Mutational analysis of a nanobody designed against 2-phospho-L-lactate guanylyltransferase

The target was a bacterial 2-phospho-L-lactate guanylyltransferase, possibly a single domain of it.

Target sequence: MQATSFTYDPGTRSGSVLLDDGTPVDFDAPAFDAGGLRLLRPGQRVRIETEGEGASLRITLVTLQTL

Starting nanobody, numbered sequentially like the target: QVQLVESGGGLVQAGGSLRLSCAASGNSFSIIYGGWYRQTPGSQRELVATIWLGGLPYAGNTNYVDSVKGRFTISGDNAKNTVYLQMSSLKPEDTAVYYCNLYLQDYSTGYVYKYWGQGTQVTVSS

Predicted structure:
């Protein structure tokens, strides 16, 4: 699914993205590292992979949106 | 360094009202997104309400958990660096520790940082 980069801490390699409804969802270092990015800047369009739903929604991968 | 100061909690009778405030100290940022969460002992922290204060296209959007719709109102005032939760028609099941969560955009860098408050107790007696 698609989202927008919101926060990113390079010290922890973790942050959050905005879903298209404006909901922020956290990602951890394993999810960031799985996407192969060196850093993430605010406002970048990203592709995320997720598990679970609702309150249990968890991001497993964050990478740049590419065609 | 940013600190969040929560206030407005306390003991209130069922049917009563409280207004929670969450003020961010400092002067080099704006609040772009904020929220209130609540937690009872032994449970996970539950989202209560969120508000988008800055950044098109989201500005002005609010969201509420179903159990508080029509009773609680979230608002914000960037001139005071504060987000509010107006709670009305309070029920005993609203008893919890309420935490604010603010996303602040630093003016100088443009980066966004997330902060949590330390919590304020709300107790609703029957």
């Amino acid at each position: 699914m698609q989202a927008t980069s919101f926060t990113y801490d390079p010290g922890t390699r973790s942050g959050s993205v905005l879903l298209d409804d404006g909901t922020p969802v956290d990602f951890d270092a394993p999810a960031f590292d799985a996407g192969g990015l060196r850093l993430l800047r605010p406002g970048q369009r990203v592709r995320i992979e997720t598990e679970g739903e609702g309150a249990s929604l968890r991001i497993t991968l964050v990478t740049l949106q590419t065609l | 360094q940013v600190q969040l100061v929560e206030s407005g909690g306390g003991l209130v009778q069922a049917g009563g009202s409280l207004r929670l405030s969450c003020a961010a100290s400092g002067n080099s940022f704006s609040i772009i997104y904020g929220g209130w969460y609540r937690q009872t002992p032994g449970s996970q922290r539950e989202l209560v309400a969120t508000i988008w204060l800055g950044g098109l296209p989201y500005a002005g959007n609010t969201n509420y958990v179903d159990s508080v719709k029509g009773r609680f109102t979230i608002s914000g005032d960037n001139a005071k660096n504060t987000v509010y939760l107006q709670m009305s028609s309070l029920k005993p099941e609203d008893t919890a520790v309420y935490y604010c969560n603010l996303y602040l955009q630093d003016y100088s860098t443009g980066y966004v940082y997330k902060y949590w408050g330390q919590g304020t107790q709300v107790t609703v007696s029957s």

All structures and effects on binding were inferred from computed models of the complex rather than measured.

The first mutant, Y58L/Y111F, altered tyrosines in the nanobody's CDR2 and CDR3. Their contacts were unknown because the starting design could not be placed reliably on the target. In simulations, the mutant was predicted to bind less favorably than this parent sequence. It also lacked a defined binding mode, leaving the decline unexplained.

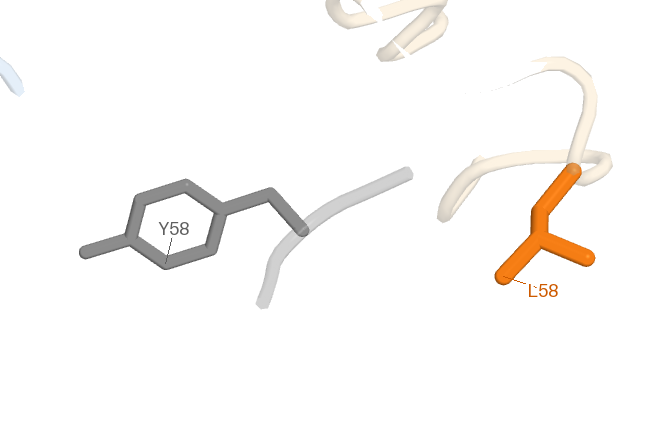
Y58L, with no target residue near enough to draw; close-ups show old side chains in gray, new ones in orange and target residues in blue. In every panel, a dashed line is a polar contact in that particular model; some don't hold up in repeat predictions, and the text doesn't count them.

Y111F alone removed the hydroxyl from the CDR3 tyrosine. The predicted result was essentially no change in binding, and the parent sequence was kept. Placement remained uncertain, but the comparison implicated Y58L in the preceding decline.

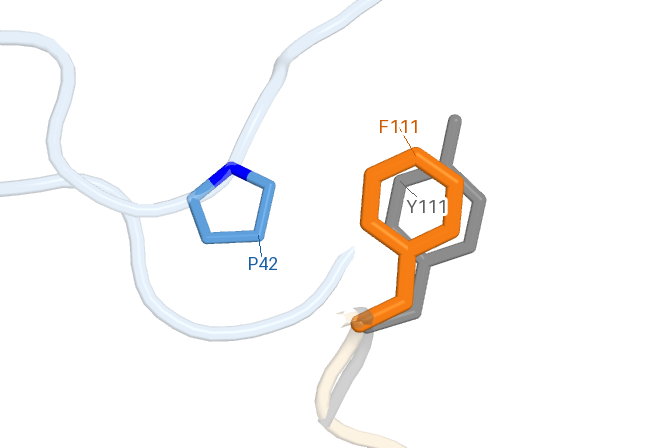
Y111F with target Pro42.

Y58K/Y103W introduced a positive charge in CDR2 and a larger ring in CDR3, at sites with no established partners. The prediction was a setback. No dependable complex emerged to show why.

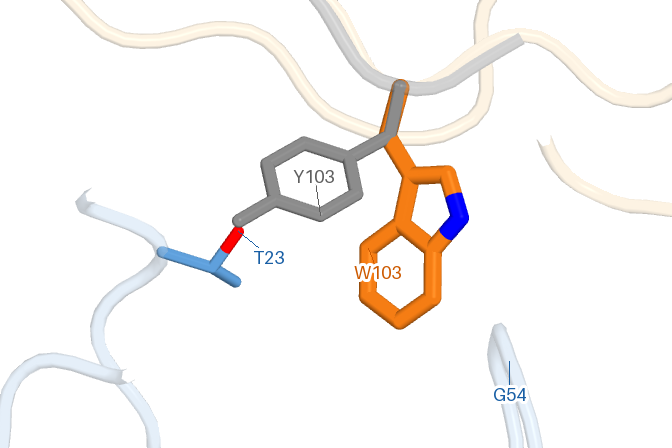
Y103W with target Thr23 and Gly54.

Y33F/Y111F removed hydroxyls from CDR1 and CDR3 tyrosines whose contacts were likewise unknown. With these mutations, the nanobody was expected to bind worse. Its position was again unresolved, although the neutrality of Y111F alone pointed toward Y33F.

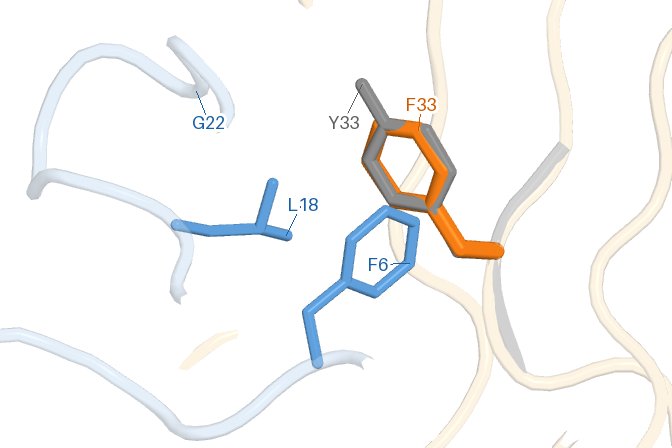
Y33F with target Phe6, Leu18 and Gly22.

I32V shortened a CDR1 side chain with no assigned partner by one carbon. In simulations, this mutant was predicted to bind about as favorably as the parent sequence, which was retained. The binding mode stayed undefined.

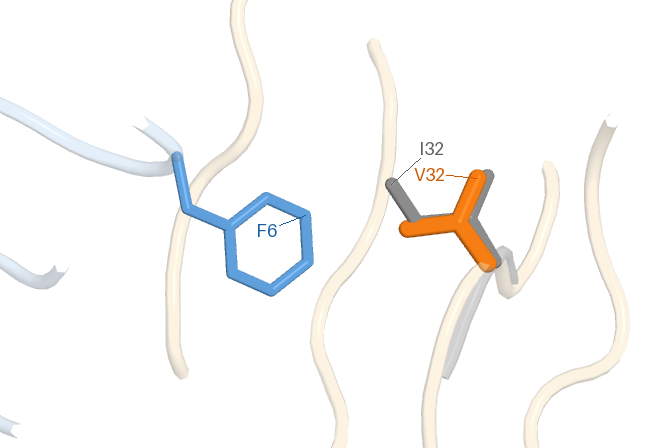
I32V with target Phe6.

Y103N/G110F exchanged one CDR3 ring for a small amide and added another in place of a flexible glycine; neither site had known contacts. Predicted binding was worse. Without a reliable model, the two effects could not be separated.

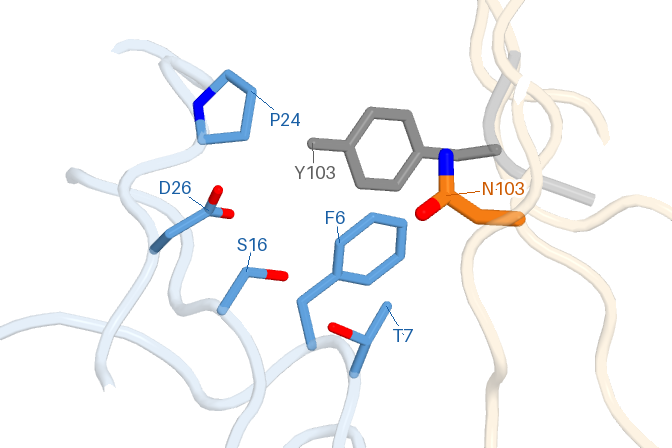
Y103N with target Phe6, Thr7, Ser16, Pro24 and Asp26.

W52F/Y58F converted two CDR2 aromatics, also without assigned partners, to phenylalanine. The computed effect was neutral, so the starting design remained the parent sequence. The mutant was no easier to place on the target.

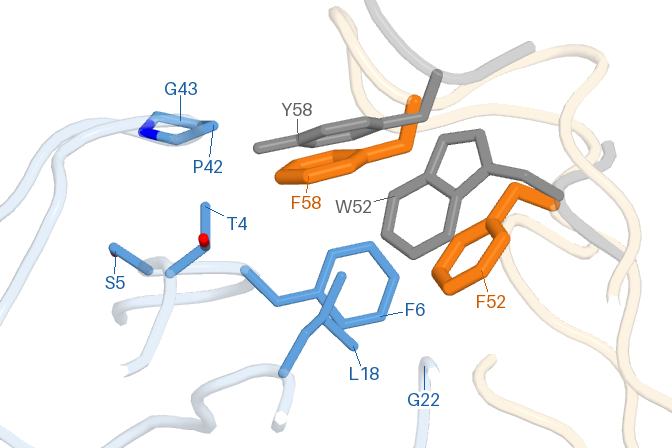
W52F/Y58F with target residues including Phe6, Leu18, Gly22 and Pro42.

Y33R/Y58F combined an arginine in CDR1 with phenylalanine in CDR2, replacing tyrosines of unknown contacts. The nanobody was predicted to bind better with this pair, and the mutant became the parent sequence. A defined interface now appeared: Arg33 lay against target Pro24, and Phe58 against target Asp21 and Gly22. Arginine's long aliphatic stem may have suited the proline, while glycine's lack of a side chain would let a flat ring approach the backbone. Neither mutation was isolated here.

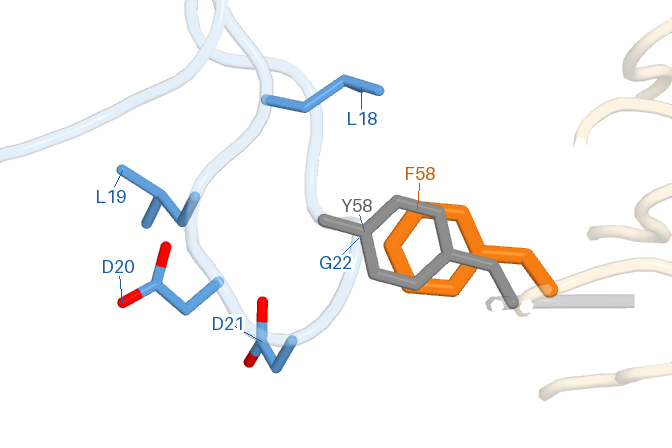
Y58F with target Leu18, Leu19, Asp20, Asp21 and Gly22.

R33N/Y103T shortened Arg33, which touched target Pro24, and CDR3 Tyr103, which covered target Phe6, Thr7 and Pro24. In simulations, the mutant was predicted to bind far less favorably than the parent sequence. It could no longer be positioned reliably, plausibly because two small polar residues could not cover this largely nonpolar patch.

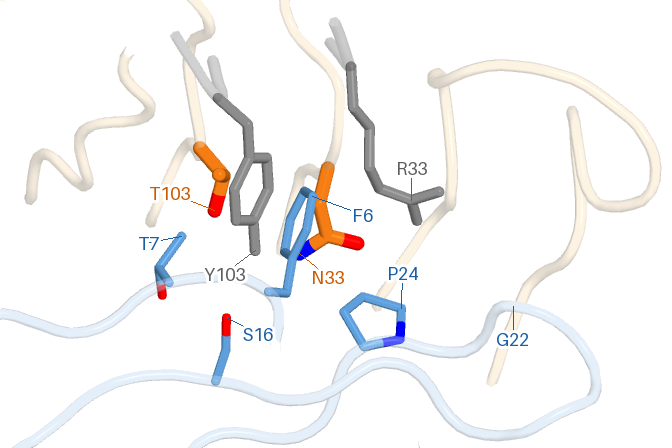
R33N/Y103T with target Phe6, Thr7, Ser16, Gly22 and Pro24.

R33F alone placed a ring where arginine had met target Pro24. Much worse binding was the expected result. The defined binding mode disappeared, showing that the model depended on Arg33. Since neither tyrosine nor phenylalanine here had given a settled complex, arginine's reach, flexibility or charge probably mattered more than hydrophobicity.

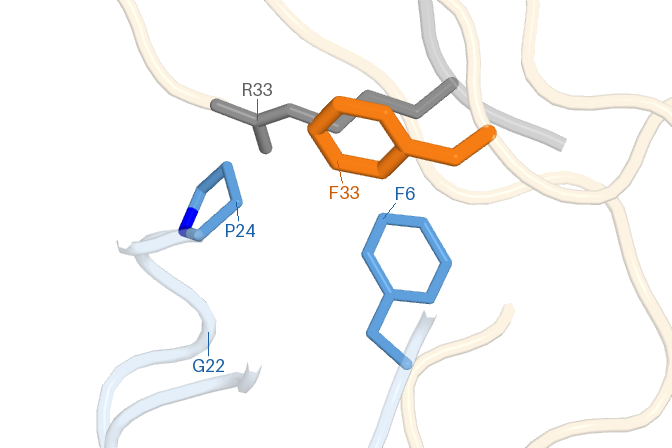
R33F with target Phe6, Gly22 and Pro24.

F58S/Y103R removed the ring on target Asp21 and Gly22 and the ring on target Phe6, Thr7 and Pro24. The prediction was a large setback. No reliable placement remained. Serine offered little packing surface and arginine may have been a poor substitute beside Phe6, though their contributions were not separable.

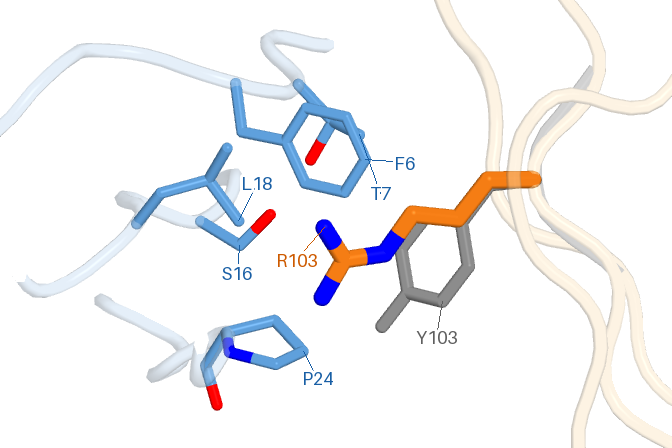
Y103R with target Phe6, Thr7, Ser16, Leu18 and Pro24.

Y111L replaced a tyrosine that hydrogen-bonded to target Arg41 and leaned on Arg41 and Pro42. The mutant was expected to bind about equally well and was not carried forward. Leu111 kept only the Pro42 contact, suggesting that nonpolar packing sufficed on this loop and that the hydrogen bond added little.

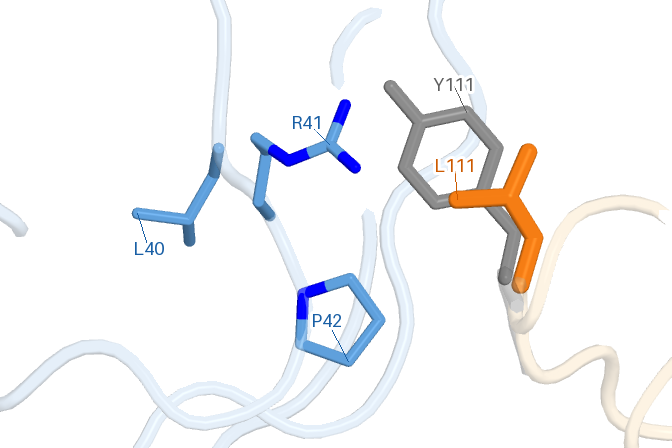
Y111L with target Leu40, Arg41 and Pro42.

Y111D/K114Y altered the same tyrosine on target Arg41 and Pro42, together with CDR3 Lys114, which formed a salt bridge to target Asp26. In simulations, computed binding was far less favorable than for the parent sequence. The complex became ill-defined. Tyrosine could not supply lysine's charge, and aspartate may have sacrificed packing despite the nearby arginine.

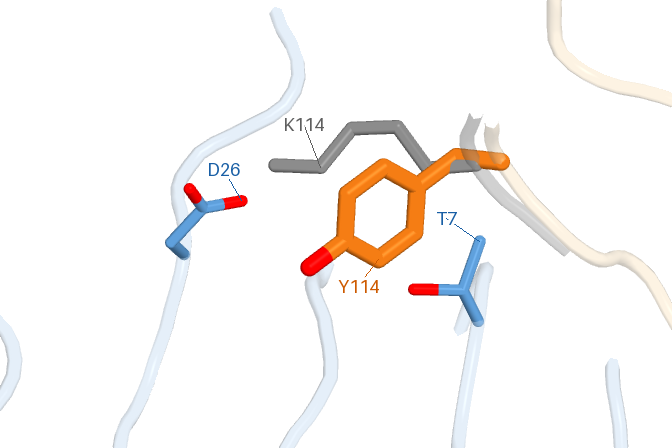
K114Y with target Thr7 and Asp26.

Y103L/Y111E removed the rings resting on target Phe6, Thr7 and Pro24 and on target Arg41 and Pro42. Predicted binding was much worse. Again no dependable complex formed. Leucine may have been too small at 103, or a carboxylate unsuitable at 111; neither acidic mutant gave evidence of pairing with Arg41.

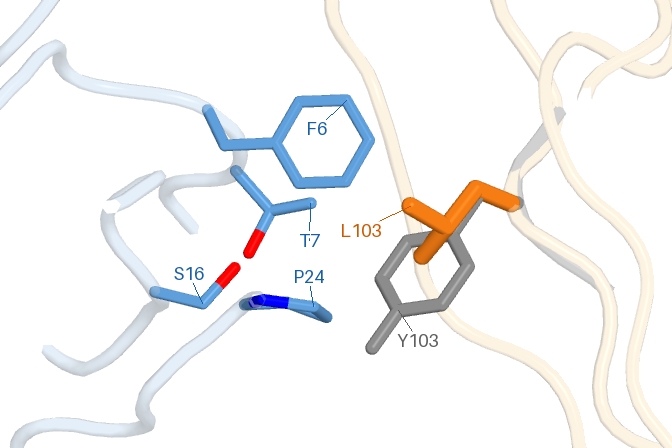
Y103L with target Phe6, Thr7, Ser16 and Pro24.

W52K/Y113T replaced CDR2 Trp52, which sat on target Phe6, Leu18 and Gly22, and CDR3 Tyr113, which only grazed target Thr7 and Tyr8. The computed outcome was a large setback. The binding mode was lost, plausibly because a charged chain replaced a broad ring on a hydrophobic surface, although Y113T may have contributed.

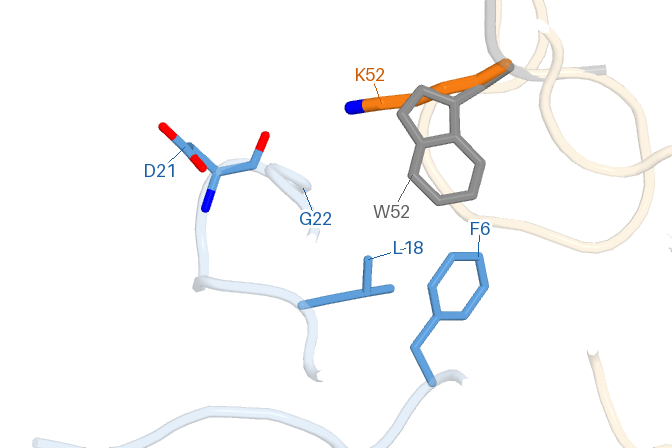
W52K with target Phe6, Leu18, Asp21 and Gly22.

V112N introduced an amide where a CDR3 valine had rested against target Phe6 and Thr7. With this mutation, the nanobody was predicted to bind far better, and it became the parent sequence. Asn112 hydrogen-bonded to the backbone of target Phe6, touched Thr7 and Pro42, and formed a main-chain hydrogen bond with Tyr8. Its neighbors also changed partners: Tyr111 gave up its Arg41 hydrogen bond and Pro42 contact for target Tyr8 and Pro10, while Tyr113 reached target Asp9. The amide probably satisfied an exposed strand edge, which valine's side chain could not do, and aligned CDR3 along it.

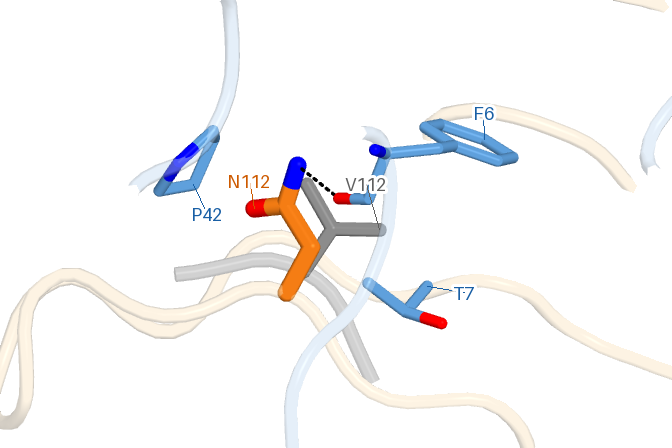
V112N with target Phe6, Thr7 and Pro42.

Y103I/Y113M substituted aliphatic residues for the tyrosine on target Phe6, Thr7 and Pro24 and the tyrosine on target Asp9. In simulations, the mutant was predicted to bind far less favorably than the parent sequence. Met113 still touched Asp9, but Ile103 failed to reach Pro24, and nanobody Trp52 lost target Gly22. Isoleucine seemed too short to span the patch, although the effect of methionine was not isolated.

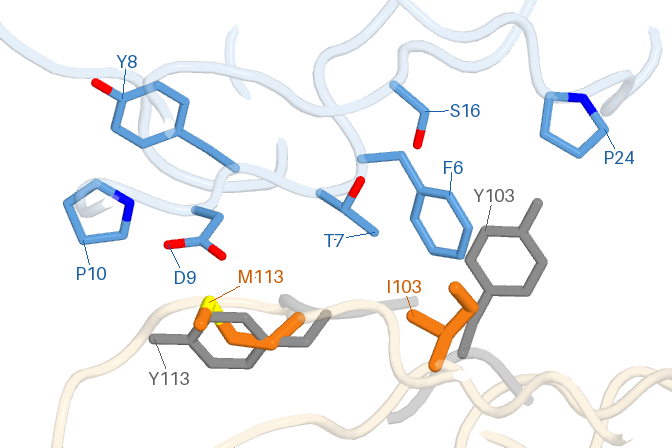
Y103I/Y113M with target Phe6, Thr7, Tyr8, Asp9, Pro10, Ser16 and Pro24.

F58L/K114N changed the ring on target Asp21 and Gly22 and the lysine paired with target Asp26. The expected result was much worse binding. Leu58 made no persistent contact, Asn114 only brushed target Thr7 and Asp26, and Trp52 again lost Gly22. Loss of flat packing and loss of the salt bridge could both have contributed.

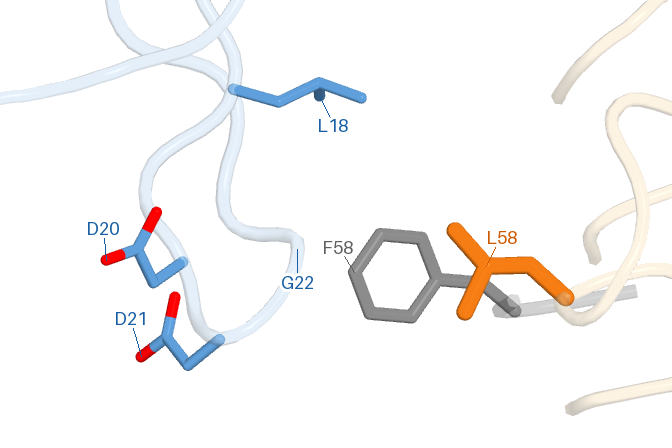
F58L with target Leu18, Asp20, Asp21 and Gly22.

Y111F/Y113F removed the hydroxyls from Tyr111, on target Tyr8 and Pro10, and Tyr113, on target Asp9. The prediction was an improvement, and both mutations were kept. Each ring held its contacts, with Phe111 adding target Arg41 and Phe113 adding target Pro10. Neither hydroxyl had been hydrogen-bonded to the target in the parent sequence, so their removal may have allowed closer packing. Y111F had been neutral in the starting design, but neither mutation was tested alone in this background.

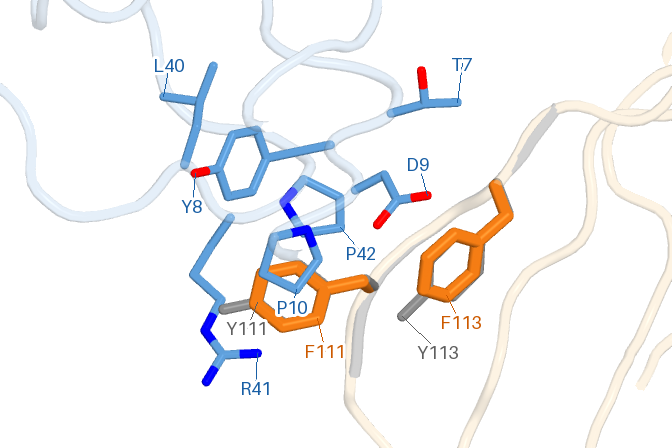
Y111F/Y113F with target Thr7, Tyr8, Asp9, Pro10, Leu40, Arg41 and Pro42.

This mutant, Y33R/Y58F/Y111F/V112N/Y113F relative to the start, was the best design overall. It was predicted to bind far better than the starting nanobody, with moderate confidence in the modelled interface.

Final sequence: QVQLVESGGGLVQAGGSLRLSCAASGNSFSIIRGGWYRQTPGSQRELVATIWLGGLPFAGNTNYVDSVKGRFTISGDNAKNTVYLQMSSLKPEDTAVYYCNLYLQDYSTGFNFKYWGQGTQVTVSS

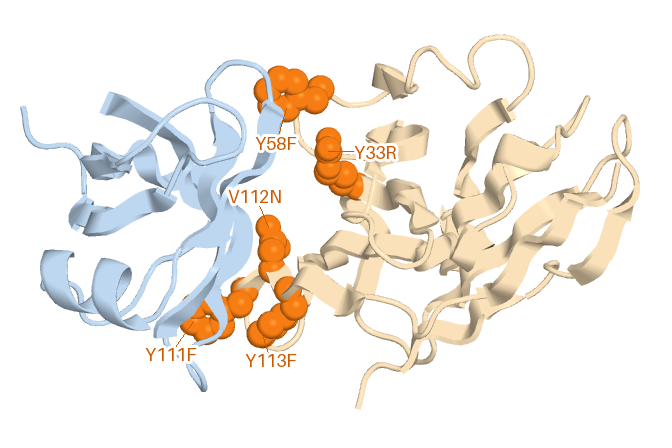
The final complex, with the target in pale blue, the nanobody in pale orange and mutated side chains as orange spheres.

The predictions favored broad coverage of the target surface formed by Phe6, Leu18, Gly22 and Pro24. Nanobody Ile32, Arg33, Trp52 and Tyr103 converged on Phe6, with Arg33 and Tyr103 also covering Pro24, while Phe58 lay on the Asp21 and Gly22 turn. In CDR3, the models favored an amide at 112 to bond with the target's strand backbone, flanked by nonpolar rings at 111 and 113 around target Pro10. Lys114 supplied a positive charge for target Asp26, and the Thr109 backbone hydrogen-bonded to target Arg41.

The clearest single-mutation evidence supported Asn112 over valine and Arg33 over phenylalanine. On the weaker evidence of paired mutations, the predictions also argued against nonaromatic residues at 52, 58 and 103, acidic residues at 111, and removal of the charge at 114.